An antibody Fv against an H-type lectin domain

Our starting design was an antibody Fv that sat with its heavy-chain loops across the target's strands and its light chain against a neighbouring loop. The target was an H-type lectin domain-containing protein from Myxococcota. Every structure and outcome here came from computational prediction, with no assay behind it.

The target sequence: MKIQSGTAKAGHNDPDWELHKGHGPRTHRFVVKFPEPFSVPPTVTASLAGFEAQSKELENFRLEVRVVKAEHDKFKLEYKTSGYMKVMNITVTWLAHGA

The starting design, numbered sequentially along each chain: VH: EVQLVESGGGLVQPGGSLRLSCATSGFTDDDGKESWVRQAPGKGLVWIGEVDLDFGTINYTPSLKDQFTISRDNAKNTLYLQMNSLRAEDTAVYYCTRRRNFYLLGKLIQKDYWGQGTLVTVSS VL: DIQMTQSPSSLSASVGDRVTITCRASQDIYEVLNWYQQKPGKAPKLLIYYANNLDSGVPSRFSGSGSGTDFTFTISSLQPEDIATYYCQQLDSKAITFGQGTKLEIK

Modelled complex:
């Protein structure tokens, strides 16, 4: 049984980041590589640790984080927002365990 | 080993059409962006557009969108550029590229891959 | 479209000189800017990504700085093999754009 963990910080300085522009549903995906590959795809848990966002409107803030896919050497995170929320950066902590 | 190999270039008459192909191999992942970039002789680089391998969305340089169509055959790992109504100013070397980003040990890393290019000449 | 303006268009310098190339964006692109080197007859090669990150295997004499609209690319001590054309590229918008290029020659 192997356990690995880390932090992923992404934001408006990243290429393809659109969460700080426009309005309505917006999505960003990116890949995290494990420092040490697993022998088979592990179980990955990712949790929102923090974010910075702006809004000029009275509205609910909506931000979702999920693991889209885990492979033996990497996993893919997805962030979603909506409304007029301009998400400037997000910090996620993650934990992976498996063989 | 990663390879991007463009093909389909050549001589074409003004007003004609041509389809370029970019065969990709050696990638162990299905993420990133695949793009077409052109360079006229003695001129700078011009990005034409790209496909997002995750979402399948395609974006273009606005001024080129009516003339060029990008598509991808995922089963063949082949990117295409359909060029229509070609003019002399479309004479260029056409590159396909792939870029991907990933985090490793808290650092964002970018990897770029470029083909050798294929020459398209639009001449009477 | 985000327009990228490089200065100068061409440049001659001696081996050992410090070389500086600038790139200006028509709007705020934060730090989402790459620098490429292109030698004659070859495809472009990435040197610096996201304003100031050196790609692996790139010599430390190359560096980048800046944010917002004004960006600088520097070669601290010019070498003969650095003869090339250099391009900046913004990736902040869905329509990626390059600067017009800077041709670098040795005196």
């Amino acid at each position: 049984m192997k356990i690995q963990s880390g932090t992923a910080k992404a934001g408006h300085n990243d290429p393809d980041w659109e969460l700080h522009k426009g309005h309505g549903p917006r999505t960003h995906r990116f890949v995290v590589k494990f420092p040490e590959p697993f022998s088979v795809p592990p179980t990955v848990t990712a949790s929102l640790a923090g974010f910075e966002a702006q809004s000029k409107e009275l509205e609910n803030f909506r931000l979702e984080v999920r693991v889209v896919k885990a492979e033996h050497d990497k996993f893919k995170l997805e962030y979603k927002t909506s409304g007029y929320m301009k998400v400037m950066n997000i910090t996620v902590t993650w934990l992976a365990h498996g063989a | 080993e990663v390879q991007l190999v463009e093909s389909g270039g050549g001589l074409v008459q003004p007003g004609g059409s041509l389809r370029l192909s970019c065969a990709t191999s050696g990638f162990t992942d299905d993420d990133g962006k695949e793009s077409w970039v052109r360079q006229a002789p003695g001129k700078g680089l011009v990005w034409i557009g790209e496909v997002d391998l995750d979402f399948g969305t395609i974006n273009y340089t606005p001024s080129l969108k009516d003339q060029f169509t990008i598509s991808r055959d995922n089963a063949k790992n082949t990117l295409y550029l359909q060029m229509n109504s070609l003019r002399a100013e479309d004479t260029a070397v056409y590159y396909c590229t792939r870029r991907r980003n990933f985090y490793l040990l808290g650092k964002l890393i970018q990897k770029d891959y470029w083909g050798q290019g294929t020459l398209v000449t639009v001449s009477s | 479209d985000i327009q990228m303006t490089q200065s100068p268009s061409s440049l001659s310098a001696s081996v050992g000189d410090r070389v500086t190339i600038t790139c200006r964006a028509s709007q705020d692109i934060y730090e989402v800017l790459n620098w490429y080197q292109q030698k004659p007859g070859k495809a472009p090669k990435l040197l610096i990504y996201y304003a100031n990150n050196l790609d692996s295997g790139v010599p430390s004499r190359f560096s980048g700085s800046g944010s917002g609209t004004d960006f600088t690319f520097t070669i601290s001590s010019l070498q003969p093999e650095d003869i090339a054309t250099y391009y900046c590229q913004q990736l902040d918008s869905k329509a990626i754009t390059f600067g017009q290029g800077t041709k670098l020659e040795i005196k």

At the centre, heavy-chain Tyr103 in CDR-H3 paired its backbone with those of target Val31 and Lys33. Aspartates in CDR-H1 and CDR-H2 met target Lys69, Lys74 and Lys76, while the light chain gathered around target Pro15. Each candidate was compared with the best design so far, which I'll call the template.

Engineered together into the template, heavy-chain D31S, F55Y and Y103H loosened predicted binding. Ser31 only grazed target Val31, where aspartate had packed, and Tyr55 hydrogen-bonded to target Thr27. His103 kept the backbone pairing but lost tyrosine's hydrogen bonds to target Lys9 and Asp14. That loss may have mattered, though no mutation could be blamed individually.

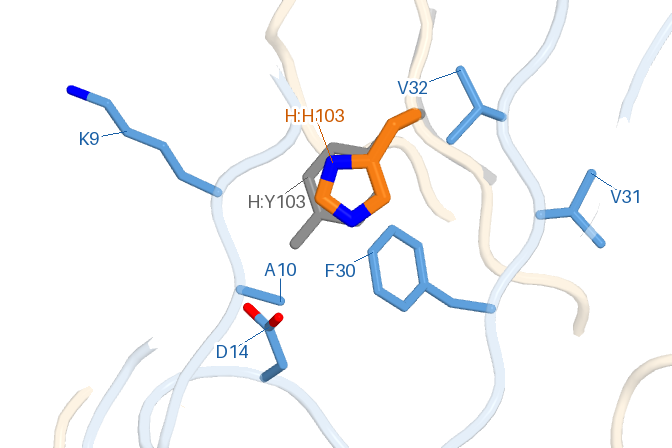
Heavy-chain Y103H, with the old side chain gray, the new one orange, and target residues including Lys9, Asp14 and Phe30 blue. The close-ups each come from a single predicted structure, whose polar contacts are dashed; a bond that most other predictions lack is treated as absent in the text.

Heavy-chain D54G against the template gave a large predicted advantage to the template. In CDR-H2, Asp54 had rested against target Arg29 and Lys76, forming a salt bridge with the lysine. With glycine, the binder could not be placed reliably, suggesting that this acid helped anchor it.

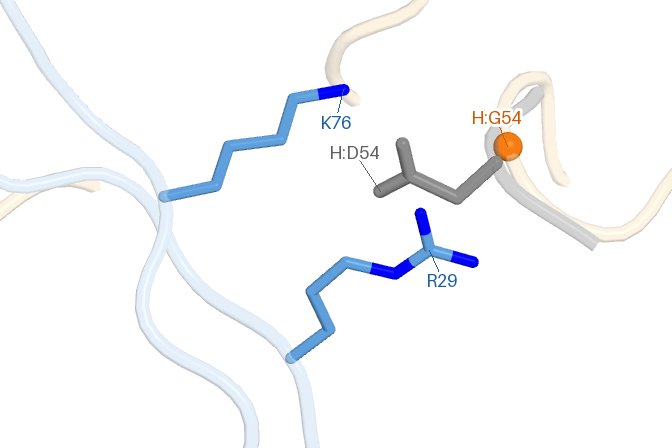
Heavy-chain D54G beside target Arg29 and Lys76.

The candidate with heavy-chain D29F and R100F plus light-chain K94R was predicted to bind better. In CDR-H1, Phe29 traded a salt bridge to target Lys74 for broad packing against target Val31, Lys69, Glu71, Lys74, Phe75 and Lys76. Long charged side chains have hydrocarbon stems, which can make a good bed for a ring. Phe100 made no stable contact but removed a positive charge near target Lys33, and Arg94 only brushed target Glu18. The credit could not be divided, and all three mutations entered the template.

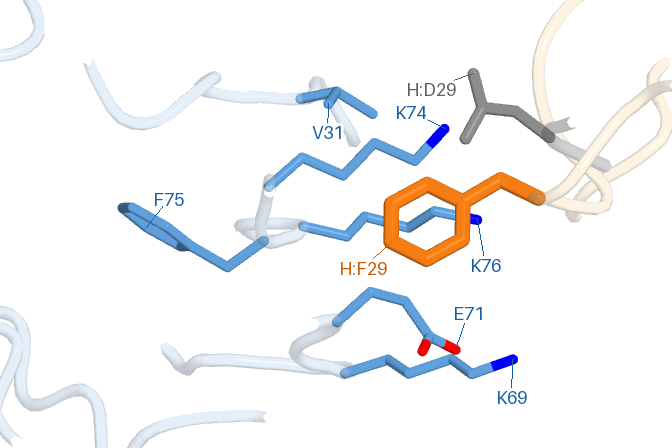
Heavy-chain D29F among target Val31, Lys69, Glu71, Lys74, Phe75 and Lys76.

The binder bearing heavy-chain F55R, R99L and Y103E was modelled to engage less tightly than this template. Arg55 replaced ring packing with backbone-directed hydrogen bonds to target Asp16 and Thr27, and Leu99 gave up a salt bridge to target Asp16. Glu103 retained the backbone pairing but lost the bonds to target Lys9 and Asp14. An acid plausibly suited that aspartate's neighbourhood poorly, although any of the changes could have contributed.

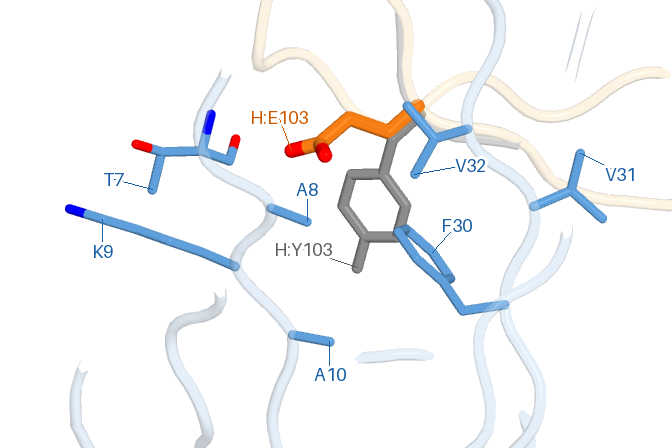
Heavy-chain Y103E with target residues including Ala8, Lys9, Phe30 and Val31.

With heavy-chain F29D and N101S and light-chain R94K, predicted affinity held, and the template stayed. Asp29 exchanged the ring's packing for salt bridges to target Lys33 and Lys74. Ser101, like the asparagine, hardly met the target, while Lys94 settled against target Glu18. Other light-chain contacts also appeared, so gains may have offset losses.

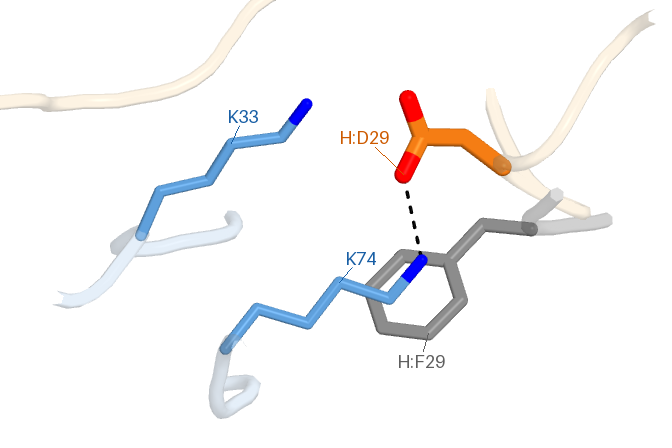
Heavy-chain F29D near target Lys33 and Lys74, with the old binder laid onto the new pose.

Under heavy-chain F55P, the interface was predicted to weaken. Phe55 had lain against target Thr27 and Arg29, whereas proline found no lasting contact, and neighbouring heavy-chain Asp54 lost its packing on that arginine. The missing ring was a likely cause, though proline's constrained backbone may also have disturbed the loop.

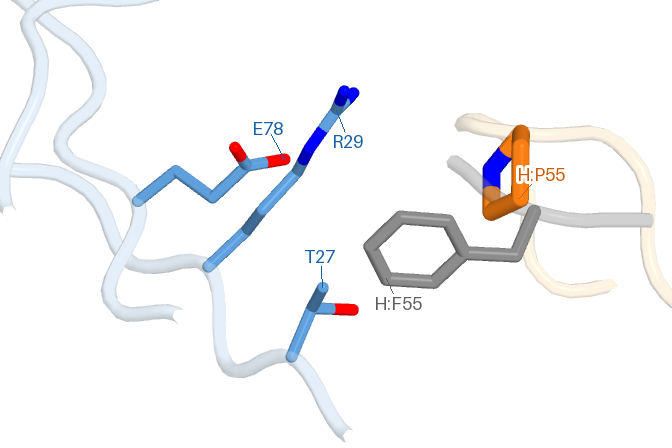
Heavy-chain F55P with target Thr27, Arg29 and Glu78.

Introduced into the template, heavy-chain D54S greatly loosened predicted binding. Asp54 had been forming salt bridges to both target Arg29 and Lys76, and serine left no dependable pose to inspect. A small hydroxyl apparently replaced that charge no better than glycine had.

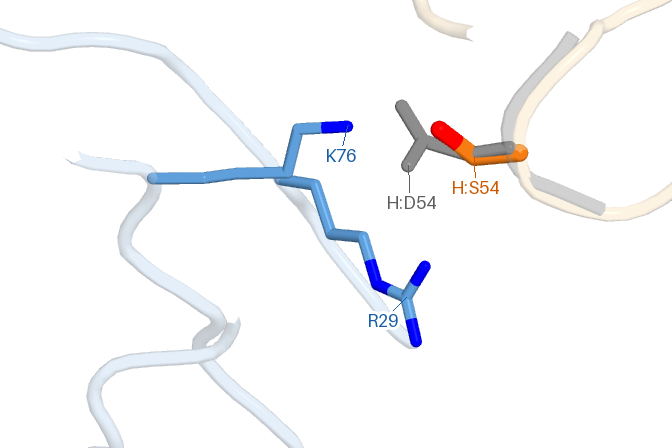
Heavy-chain D54S beside target Arg29 and Lys76.

Heavy-chain Y103K against the template gave the predicted advantage to the candidate. Lysine preserved the backbone pairing, the hydrogen bond to the backbone of target Lys9 and the packing against target Phe30. It gave up some other packing, but turned the hydrogen bond with target Asp14 into a salt bridge. I would infer that a long side chain ending in a positive charge suited this site, consistent with the earlier histidine and glutamate candidates. Lys103 was carried forward.

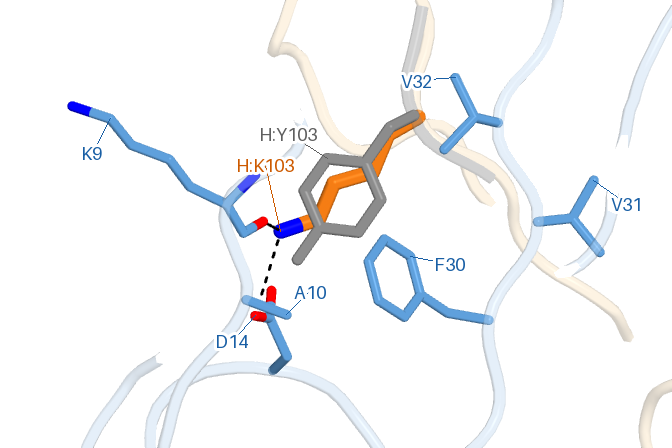
Heavy-chain Y103K with target residues including Lys9, Asp14 and Phe30.

The candidate combining heavy-chain T28N and F55I with light-chain Y50W was predicted to bind far worse. Asn28 lost threonine's hydrogen bond to target Lys74, Ile55 scarcely reached target Arg29, and heavy-chain Phe29 shed part of its packing. Trp50 kept tyrosine's contacts and added packing against target Asn13. The visible damage thus lay on the heavy-chain side, although the cause was not isolated.

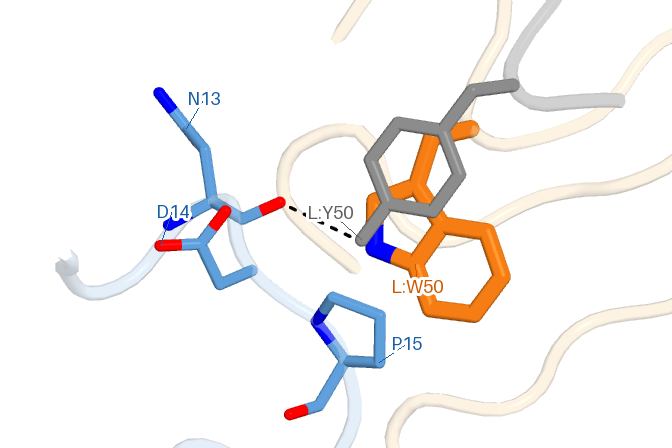
Light-chain Y50W beside target Asn13, Asp14 and Pro15.

The binder bearing heavy-chain D30R and D54Q and light-chain R94K was expected to engage far less tightly than the template. Heavy-chain position 30 only skimmed target Lys76 either way. Gln54 still lay against target Arg29 and Lys76, but offered a hydrogen bond in place of the salt bridges, and Lys94 lost the bridge that arginine had by then formed with target Glu18. This again fitted a need for charge at heavy-chain position 54, without proving it.

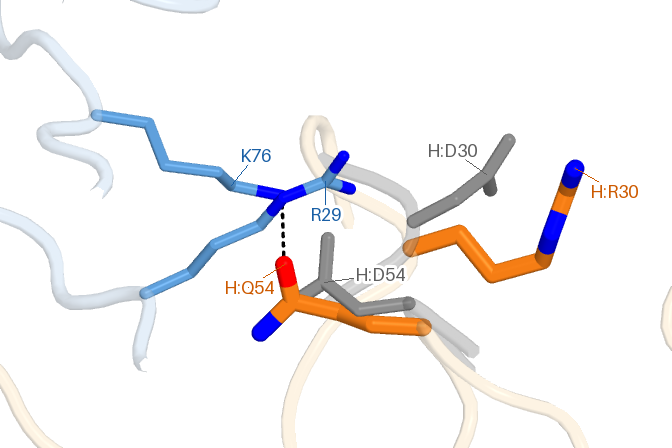
Heavy-chain D54Q and D30R with target Arg29 and Lys76.

As a result of light-chain V32M, predicted affinity increased. In CDR-L1, valine had been making only glancing contact with target Asn13, while the longer methionine lay against target Pro15. Heavy-chain Asp54 also lost its packing on target Lys76, so the effects were not purely local. This candidate became the template.

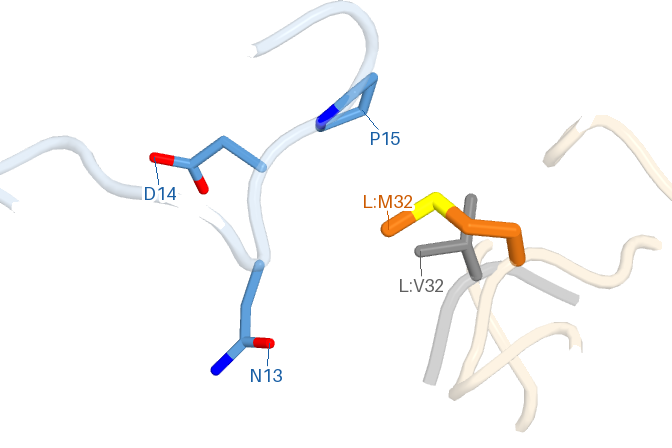
Light-chain V32M beside target Asn13, Asp14 and Pro15.

Under heavy-chain L104I, the modelled interface became weaker. Both side chains rested against target Lys33, so the contacts did not explain the result. Isoleucine branches closer to the backbone, which might have been awkward beside the pairing made by heavy-chain Lys103.

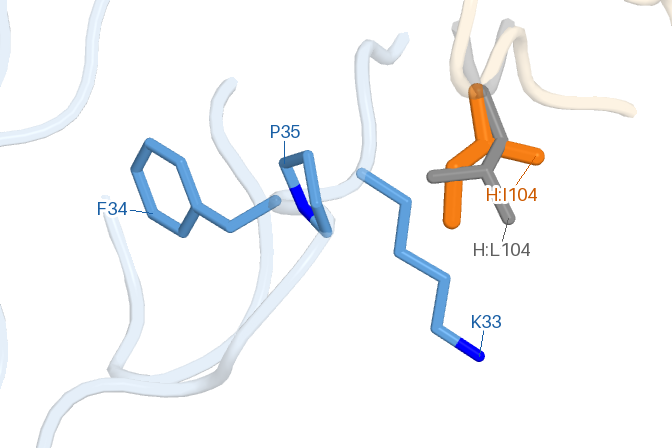
Heavy-chain L104I with target Lys33, Phe34 and Pro35.

Built into the template, heavy-chain F29H loosened predicted binding. Of the broad patch that phenylalanine had covered, histidine kept only target Lys74, and heavy-chain Thr28 lost its hydrogen bond there. New salt bridges from heavy-chain Asp30 to target Lys69 and Lys76 apparently did not make up for the smaller, more polar ring.

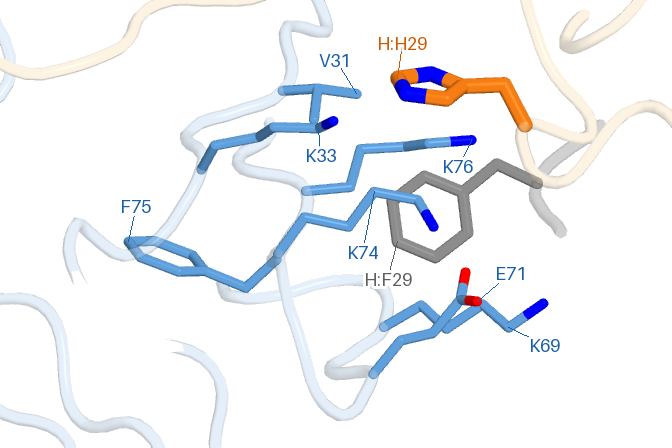
Heavy-chain F29H among target residues including Val31, Lys69, Lys74 and Lys76.

Heavy-chain F29D, this time alone, left the predicted advantage with the template. Aspartate formed a salt bridge to target Lys74 but surrendered the ring's packing. Together with the histidine result, this suggested that broad nonpolar contact was worth more here than a charge pair. The earlier tie involving this mutation may have depended on its companions or on the different template.

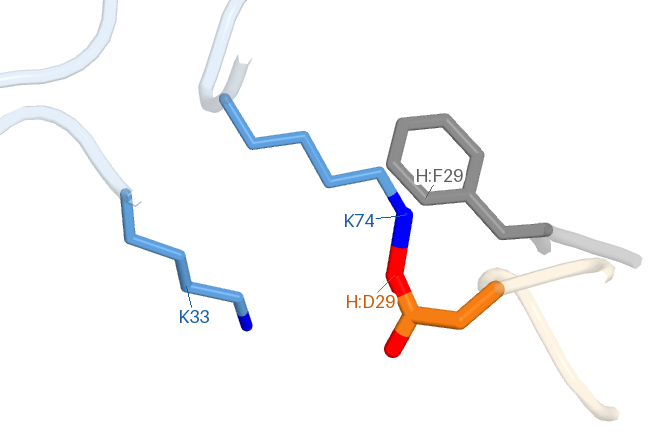
Heavy-chain F29D near target Lys33 and Lys74, with the old binder superimposed on the new pose.

The light-chain M32G candidate was predicted to bind about as well as the template, which kept its methionine. Glycine made no persistent contact, so packing against target Pro15 could hardly be the whole reason for methionine's earlier gain. Elsewhere, heavy-chain Asp54 regained packing on target Lys76 and light-chain Arg94 lost its salt bridge. Perhaps removing valine had been what mattered, but the contacts did not settle it.

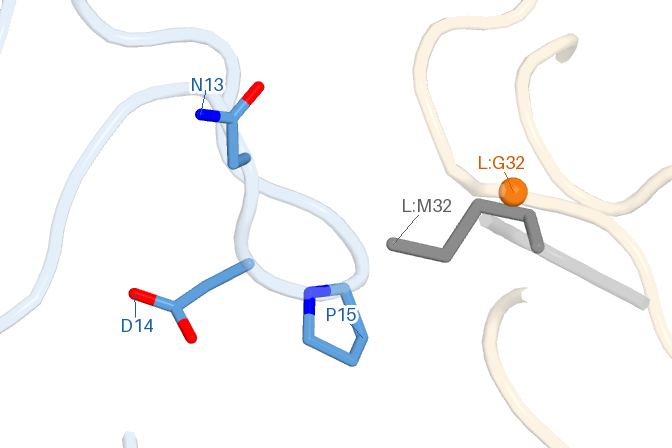
Light-chain M32G beside target Asn13, Asp14 and Pro15.

The binder bearing heavy-chain D52N, K103Y and K111E was computed to engage far less tightly than the template. Heavy-chain position 52 had no stable contact before or after, and Glu111 gained a salt bridge to target Lys33. Tyr103 reduced the salt bridge with target Asp14 to a hydrogen bond and lost the bond to target Lys9. That agreed with the preference for lysine, though the other mutations may have deepened the drop.

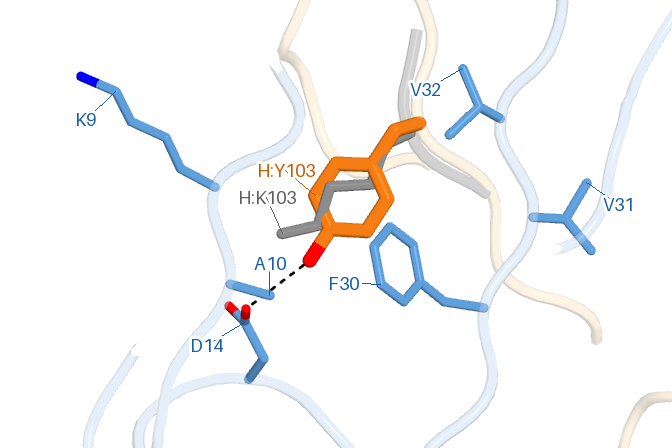
Heavy-chain K103Y with target residues including Lys9, Asp14, Phe30 and Val32.

The best design overall therefore carried heavy-chain D29F, R100F and Y103K with light-chain V32M and K94R. It was predicted to bind far better than the starting design, and its interface was modelled with confidence.

Its sequence: VH: EVQLVESGGGLVQPGGSLRLSCATSGFTFDDGKESWVRQAPGKGLVWIGEVDLDFGTINYTPSLKDQFTISRDNAKNTLYLQMNSLRAEDTAVYYCTRRFNFKLLGKLIQKDYWGQGTLVTVSS VL: DIQMTQSPSSLSASVGDRVTITCRASQDIYEMLNWYQQKPGKAPKLLIYYANNLDSGVPSRFSGSGSGTDFTFTISSLQPEDIATYYCQQLDSRAITFGQGTKLEIK

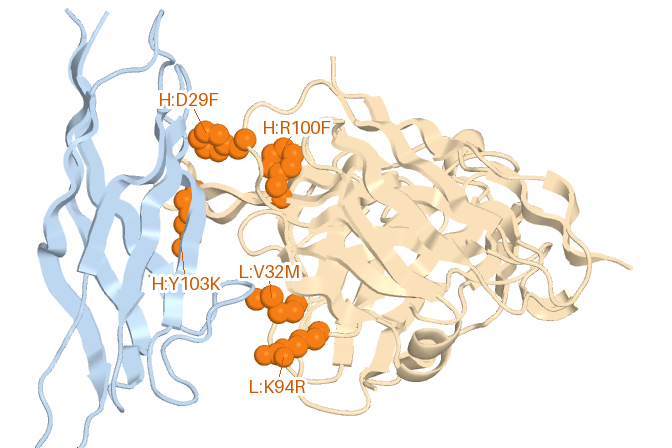
The whole final complex, with the target pale blue, the binder pale orange and side chains that differ from the start as orange spheres.

So what did this target want from a binder? The predictions favored three heavy-chain anchors: a nonpolar aromatic ring at position 29, spread over target Val31 and the nearby lysines; an aspartate at 54, facing target Arg29 and Lys76; and a long, positive side chain at 103, reaching target Asp14 while its backbone paired with the target's strand. Beside these, they favored keeping heavy-chain Phe55 against target Thr27 and Arg29, and heavy-chain Leu104 against target Lys33. Light-chain position 32 was less demanding, with methionine ahead of valine and glycine about level with methionine.

On the heavy chain, the predictions argued above all against removing the charge at 54, and also against histidine or aspartate at 29, proline at 55 and isoleucine at 104. Histidine and glutamate at 103 looked unpromising too, though they were seen only alongside other mutations.